Q: The target is a protein containing a beta-barrel domain like that of the retrovirus-related Pol polyprotein from transposon TNT 1-94. The site is mostly loops, with a few strand residues, and the binder is a nanobody.

Target sequence: MSDITSWVMDTGCGSHICTSMQNLHECRQLTEGEIQLKVGNGALVYALAVGTYSLSLPSGLILHLNNCLFVPSMSRNIISVSCLDKAEFSFIVKDKTLSVFRNDIFYASAKMTNGLYVLDMDTTIYNVDVKRNKPNSLNLAY

Starting binder: QVQLVESGGGLVQAGGSLRLSCAASGSISSNSVMGWYRQAPGKQRELVAAIRGSTPVFYADSVKGRFTLSRDNAKNTVYLQMNSLKPEDTAVYYCNVLIRNQYWGQGTQVTVSS

Here is the predicted structure of the unmutated complex.
Amino acid sequence: MSDITSWVMDTGCGSHICTSMQNLHECRQLTEGEIQLKVGNGALVYALAVGTYSLSLPSGLILHLNNCLFVPSMSRNIISVSCLDKAEFSFIVKDKTLSVFRNDIFYASAKMTNGLYVLDMDTTIYNVDVKRNKPNSLNLAY
Amino acid sequence: QVQLVESGGGLVQAGGSLRLSCAASGSISSNSVMGWYRQAPGKQRELVAAIRGSTPVFYADSVKGRFTLSRDNAKNTVYLQMNSLKPEDTAVYYCNVLIRNQYWGQGTQVTVSS
């Protein structure tokens, strides 16, 4: 099931990718063909812009995805695990759930759905995990 | 600062056509990415079509072959020609431009009756 607002945690992509420019900020327009992506069927798709995507999480935290590529032809939004790893996030994968932490603060979890870890955006699921998070009014770029 | 004004929405019977316009005021590069989004009641806002310069670069699968996006750079205006309209196309249509930040219009209602 494709959901153009869903986010997939992906270890095989070196860039964050969004399919909508709605929350994309500080943008630079990309020239035609400047950045090309090869998708699973071998086709090339092109990024139209690059910027910082602000993603509001059910935990109450905001995840700023730096250098996020706007690729409207993608079927899903992608969070690059390697990009978050470089920003000192850590991950626990257990029981078909991928959980995301930074400095021991829980940010989000993603459940396996049809072989993909799809980020959970339901606030009722995250309420127990939010008790681990300190109140945070500061938005941080990652 | 950029302001966007949508027009051209309305009520139309299934199979009919509408042409939406989005006039932009302010400083906009001819290479800016502009797009149309739509939001039906109870659904999330979805990107319908996008154009860079005068070249359309995206159409949603649900509208391919029926909708055509064009741009008149002299008037800073984008047009969405919507043909063969279906009740499923009923939504508020929003114009958007991406420069350094995003700018949105207030939306125009499109209602397609059976």
């Amino acid at each position: 099931m494709s959901d153009i607002t869903s986010w997939v945690m992906d270890t095989g992509c070196g860039s964050h990718i969004c399919t909508s420019m709605q929350n994309l900020h500080e943008c630079r327009q990309l020239t035609e063909g400047e950045i090309q992506l090869k998708v699973g069927n071998g086709a090339l798709v092109y990024a139209l812009a690059v910027g910082t995507y602000s993603l509001s999480l059910p935990s109450g935290l905001i995840l700023h995805l730096n250098n996020c590529l706007f690729v409207p032809s993608m079927s899903r939004n992608i969070i690059s695990v390697s990009c978050l790893d470089k920003a000192e996030f850590s991950f626990i994968v257990k029981d078909k759930t991928l959980s995301v932490f930074r400095n021991d603060i829980f940010y989000a979890s993603a459940k396996m759905t049809n072989g993909l870890y799809v980020l959970d955006m339901d606030t009722t699921i995250y309420n127990v995990d939010v008790k681990r998070n300190k109140p945070n009014s500061l938005n941080l770029a990652y | 600062q950029v302001q966007l004004v949508e027009s051209g929405g309305g009520l139309v019977q299934a199979g009919g056509s509408l042409r939406l316009s989005c006039a932009a005021s302010g400083s906009i590069s001819s290479n800016s990415v502009m797009g149309w989004y739509r939001q039906a009641p109870g659904k999330q806002r979805e990107l319908v079509a996008a154009i860079r310069g005068s070249t359309p670069v995206f159409y949603a699968d649900s509208v391919k072959g029926r909708f055509t996006l064009s741009r008149d750079n002299a008037k800073n205006t984008v047009y969405l020609q919507m043909n063969s309209l279906k009740p499923e196309d009923t939504a508020v249509y929003y114009c958007n431009v991406l420069i350094r930040n995003q700018y949105w219009g207030q939306g125009t209602q499109v209602t397609v009756s059976s």

What can be said about this pair?

A: Every structure and binding outcome here is computed rather than measured. The starting binder has no reliable placement on the target. Each candidate makes replacements in the parent sequence, the best binder so far, and numbering is sequential along each chain.

Q: Would you expect V33I+V57Y+R100N to help the binder engage the target?

A: No, predicted engagement seems unaffected. The replacements touch all three binding loops, enlarging side chains in CDR1 and CDR2 and removing a charge in CDR3, but no dependable pose emerges. The parent sequence stays.

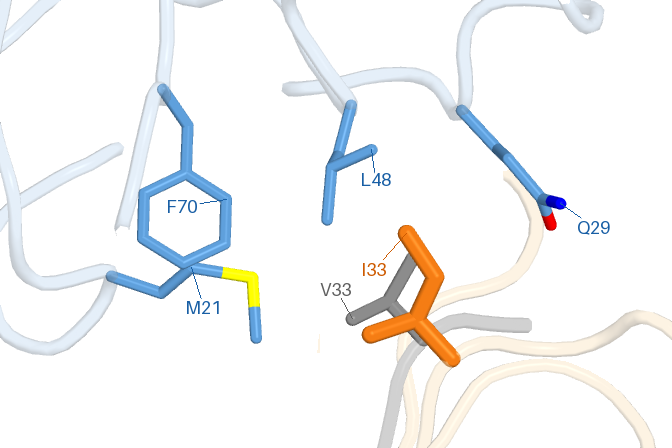
Binder V33I near target M21, Q29, L48 and F70, with the old side chain gray, the new one orange and target residues blue. The close-ups each come from a single predicted structure, whose polar contacts are dashed; only those that persist from model to model count as bonds in the text.

Q: Does S32Y+V33F reduce the binder's hold on the target?

A: Yes, the predicted hold is reduced. Two small CDR1 residues become bulky aromatics, but neither version docks convincingly, so contacts cannot explain the decline.

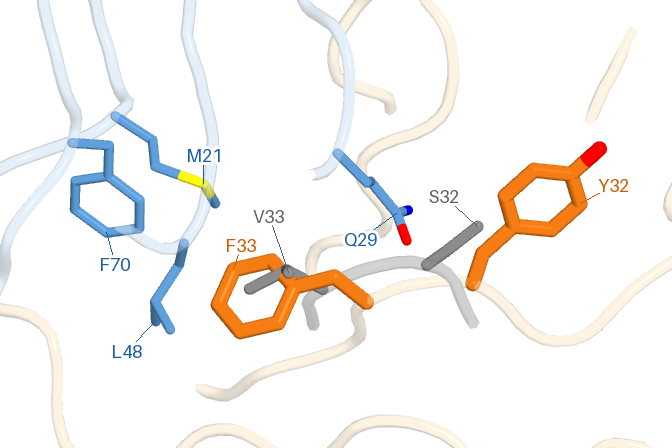
Binder S32Y+V33F near target M21, Q29, L48 and F70.

Q: Is S32Y+R52N+F58W an upgrade over the parent sequence?

A: No, it's a predicted downgrade. CDR1 gains a ring, while CDR2 loses a positive charge and takes a larger aromatic. Placement remains too uncertain to suggest a cause.

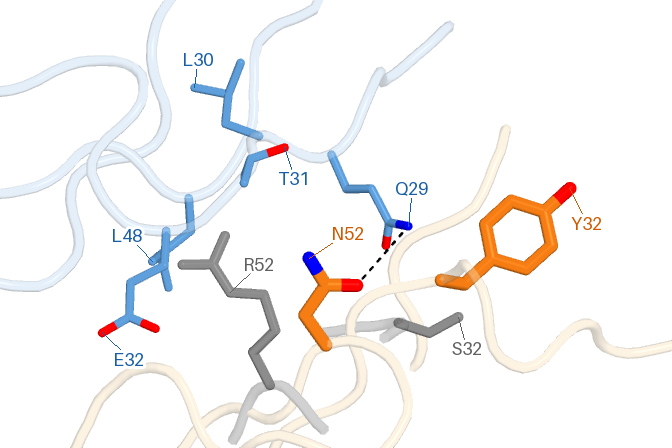
Binder S32Y+R52N near target Q29, L30, T31, E32 and L48.

Q: Imagine a candidate differing only by R52T+L98Q+R100A. How would its affinity compare?

A: Its predicted affinity is lower. It gives up two arginines and turns a hydrophobic CDR3 residue polar, again with no trustworthy interface to interpret.

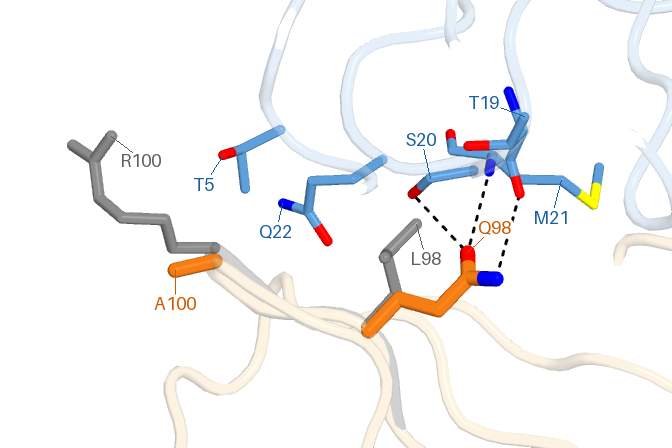
Binder L98Q+R100A, with the old binder laid onto the new pose, near target T5, T19, S20, M21 and Q22.

Q: Should R52F+F58I+I99F help engagement?

A: No, it is expected to hinder engagement. Rings arrive at binder positions 52 and 99 and one leaves 58, without settling the pose. The starting binder remains the parent sequence.

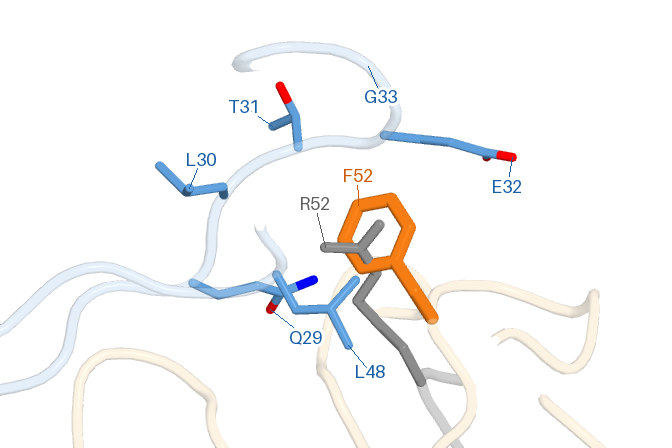
Binder R52F near target Q29, L30, E32 and L48.

Q: Does V33I+Q102S loosen the hold?

A: No, the predicted hold becomes far firmer, and this becomes the parent sequence. A definite pose appears: binder I33 rests against target M21, Q29 and L48, and binder S102 hydrogen-bonds to the backbone of target M21. Isoleucine's extra carbon may suit that largely hydrophobic patch, but V33I brings no gain alongside V57Y+R100N, and neither replacement is tested alone.

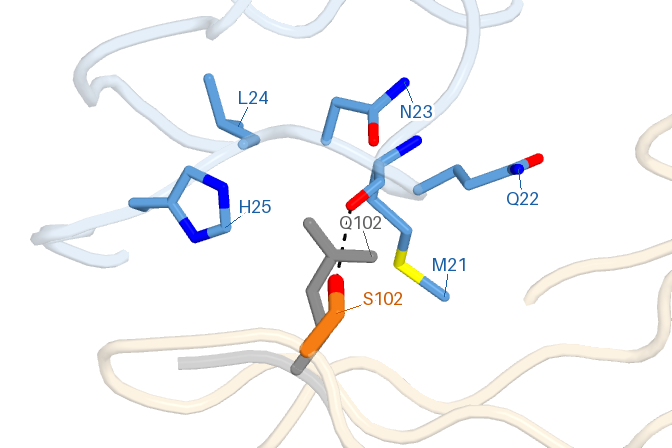
Binder Q102S near target M21, Q22, N23, L24 and H25.

Q: Is R52V+V57I+I99A an upgrade for binding?

A: No, it's a large predicted downgrade. In the parent sequence, binder V57 lies against target L48, binder R52 grazes target L30, E32 and L48, and binder I99 brushes target C27 and Q29. The candidate loses its reliable pose, and the blame cannot be assigned to one replacement.

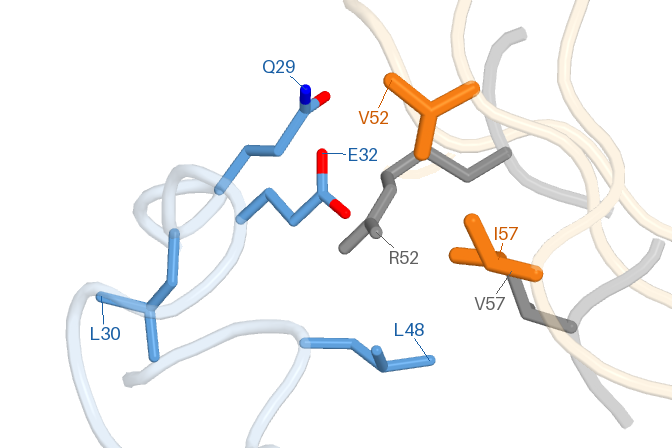
Binder R52V+V57I near target Q29, L30, E32 and L48.

Q: Suppose the parent sequence takes T55R+L98M+I99A. How would affinity compare?

A: Predicted affinity is higher, and all three replacements carry forward. Binder T55 has no steady partner, whereas the long, positive R55 forms a salt bridge with target E32, a plausible source of the gain. Binder L98 contacts target M21 and C27, with a backbone hydrogen bond to Q29; the flexible M98 instead lies against target M21, Q29, A49 and F70. Binder A99 only brushes target C27.

Elsewhere, binder N31 and I33 gain backbone hydrogen bonds to target Q29, and binder R45 meets target Q22. Binder I33 and Y37 stop packing against target M21, and Y37 loses its hydrogen bond to target S20. With so much rearranged, the credit belongs to the set.

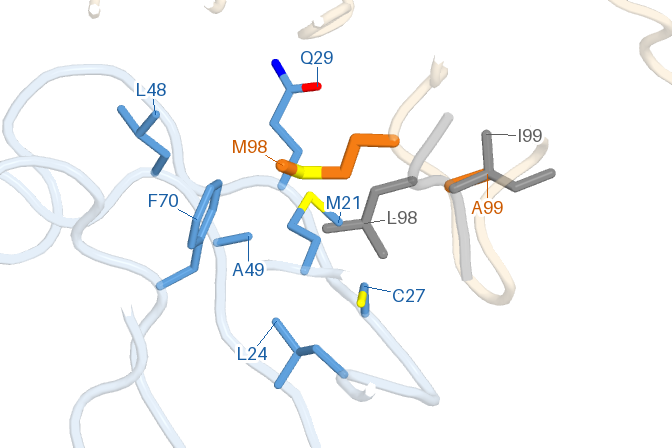
Binder L98M+I99A near target M21, C27, Q29, A49 and F70.

Q: Would you expect N31H+S102Q to help?

A: No, the predictions say it should hinder engagement. Binder H31 keeps the hydrogen bond to target Q29, a backbone interaction. Binder S102 now only skims target M21 and C27, while the longer Q102 leans on M21 and hydrogen-bonds to the backbone of target M21 and L24. However, binder R45, L47 and R100 lose their packing against target Q22, F70 and E26, respectively, which may outweigh the local gain.

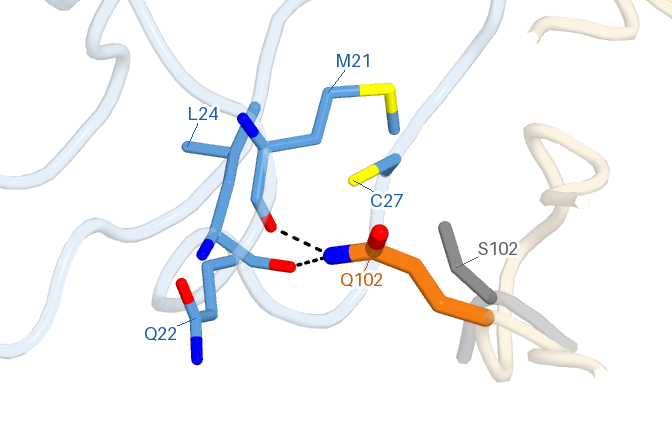
Binder S102Q near target M21, Q22, L24 and C27.

Q: Does F58L+R100F weaken the hold?

A: Yes, the predicted hold is greatly reduced, and the pose becomes uncertain. Binder F58 sits against target P72 and S73, and aromatic rings generally pair well with proline. Binder R100 packs and forms a salt bridge with target E26, while its backbone hydrogen-bonds to that of target E26 and C27. Losing the ring at 58, the charge at 100, or both could be responsible.

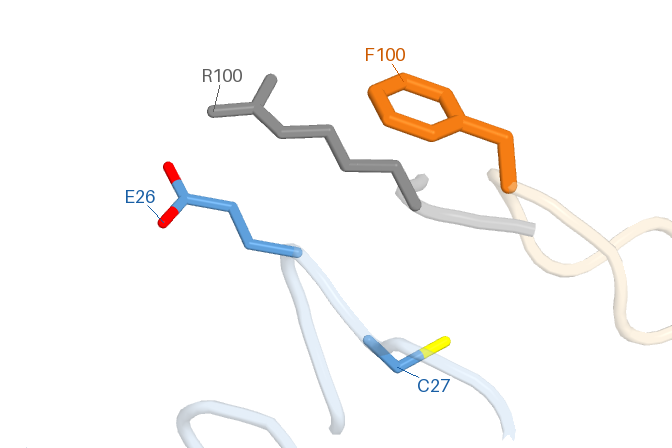
Binder R100F near target E26 and C27.

Q: Is R52K+R55T+M98L a step up from the parent sequence?

A: No, it's a predicted step down. Binder K52 keeps arginine's hydrogen bond to the backbone of target L30 but not its packing against E32, and binder T55 gives up the salt bridge to that same glutamate. Binder L98 resumes its earlier contacts, leaving target A49 and F70.

Binder I33 trades its bond to target Q29 for contact with M21, binder V57 meets target L48, and binder R45 leaves target Q22. Reduced contact with target E32 is a reasonable explanation, though it is not isolated.

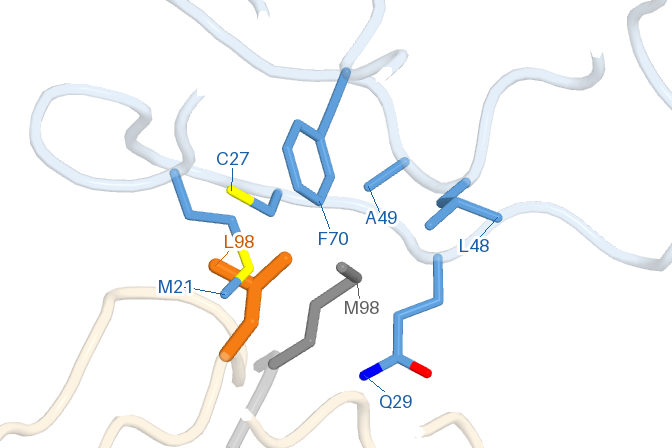
Binder M98L near target M21, C27, Q29, A49 and F70.

Q: Picture a candidate with S32G+R55W+N96Y. Where would its affinity stand?

A: Its predicted affinity is far lower, with no dependable pose. Binder S32 and N96 only graze target Q29 and M21, respectively, while binder R55 supplies a salt bridge that tryptophan cannot make. That loss may matter, as may a more flexible CDR1 or crowding by tyrosine.

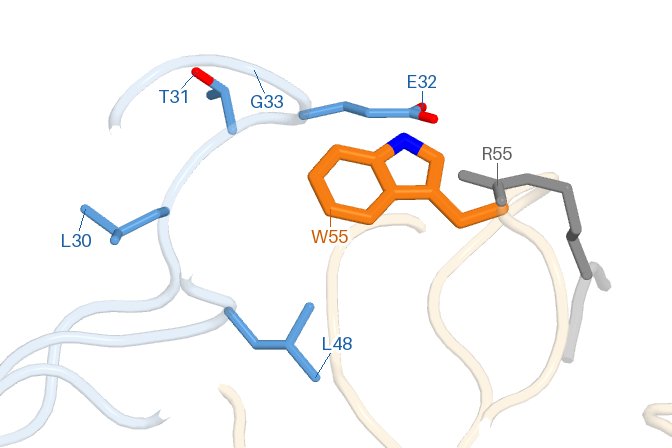
Binder R55W, with the variant laid onto the earlier design's pose, near target L30, T31, E32, G33 and L48.

Q: Would R100Q+S102R help the binder engage?

A: No, it is expected to hinder engagement severely. Binder position 100 loses its links to target E26 and C27, and position 102 its light touch on target M21 and C27. Neither new residue finds a steady partner, so a nearby positive charge apparently cannot stand in for the original. Binder Y37 also loses its hydrogen bond to the backbone of target M21, and binder Q44 and M98 stop packing against target T5 and Q29, respectively.

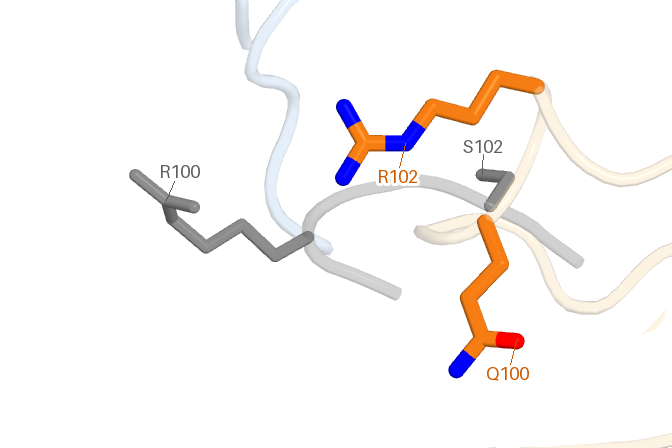
Binder R100Q+S102R, with the old binder laid onto the new pose and no target residue close enough to draw.

Q: Does M34V+M98L+S102Q reduce the hold?

A: No, the predicted hold becomes firmer, making this the parent sequence. Binder L98 nestles against target M21, C27 and Q29, giving up methionine's reach to A49 and F70. Binder Q102 replaces serine's faint contacts with packing against target M21 and a hydrogen bond to the backbone of target L24. Binder I33 loses its backbone bond to target Q29, and binder R100 its backbone bond and packing with target E26.

Both M98L and S102Q also occur in candidates that fare worse, so context seems to matter. M34V might act indirectly by shaping CDR1, but neither residue there steadily touches the target, and contacts do not fully explain the gain.

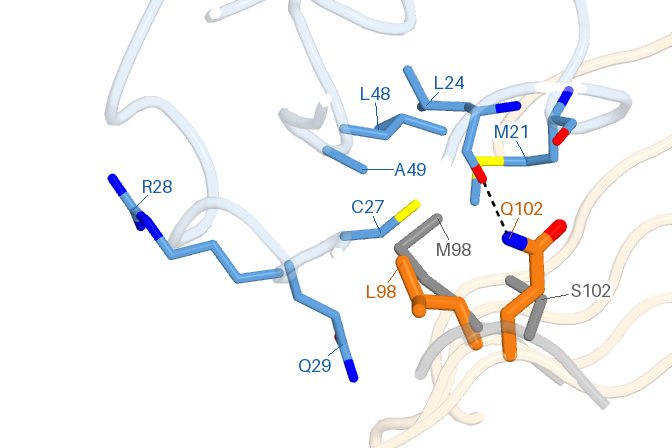
Binder M98L+S102Q near target M21, L24, C27 and Q29.

Q: Is R55K+F58G+L98P an upgrade?

A: No, it's a steep predicted downgrade. Binder K55 keeps the charge but loses the salt bridge to target E32, and binder G58 has no side chain to cover target P72 and S73. Binder P98 still meets target M21 and Q29, adding a backbone hydrogen bond to Q29 but leaving C27. Binder I33 regains its bond to target Q29, and binder Y37 and R100 pack against target M21 and E26, respectively, apparently without making up the difference.

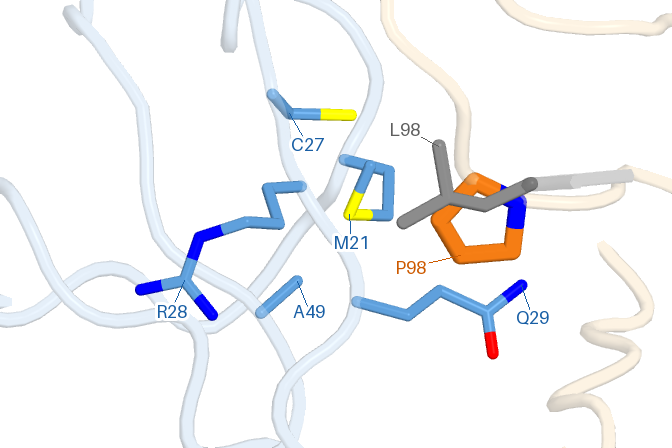
Binder L98P near target M21, C27, R28, Q29 and A49.

Q: Which design comes out best overall?

A: The one carrying V33I+M34V+T55R+I99A relative to the start, with L98 and Q102 restored. Its predicted binding is far better than the starting binder's, and its interface is modelled with confidence.

Final binder: QVQLVESGGGLVQAGGSLRLSCAASGSISSNSIVGWYRQAPGKQRELVAAIRGSRPVFYADSVKGRFTLSRDNAKNTVYLQMNSLKPEDTAVYYCNVLARNQYWGQGTQVTVSS

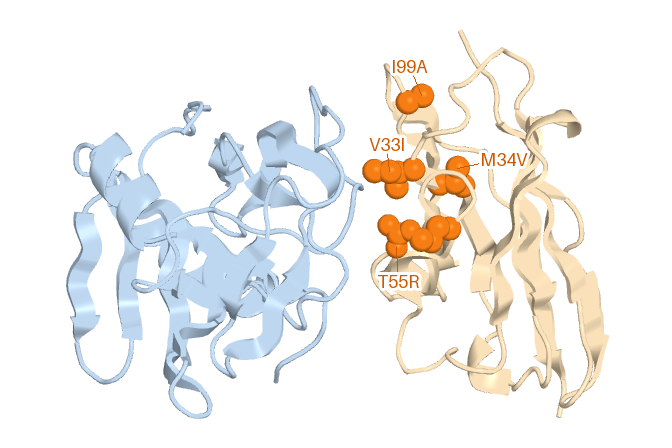
The whole final complex, target pale blue and binder pale orange, with side chains that differ from the start as orange spheres.

Q: What does this target want from a binder?

A: The predictions favor medium-sized hydrophobic side chains at binder 33 and 98, with I33 against target Q29 and L48, and L98 against target M21, C27 and Q29. They favor arginines at binder 52 and 55 around target E32, and an aromatic F58 over target P72 and S73. At binder 102, neutral, polar glutamine or serine can bond to the target backbone. The framework contributes too: binder Y37 meets target S20 and M21, binder Q44 meets target T5, binder R45 and W104 meet target Q22, and binder L47 covers target F70 and P72.

They disfavor candidates that replace binder R52 or R55, even with lysine, strip the ring from F58, or remove R100 once the pose is established, although R100 is not among the main final contacts. Because every candidate combines replacements, these preferences remain inferences about individual positions.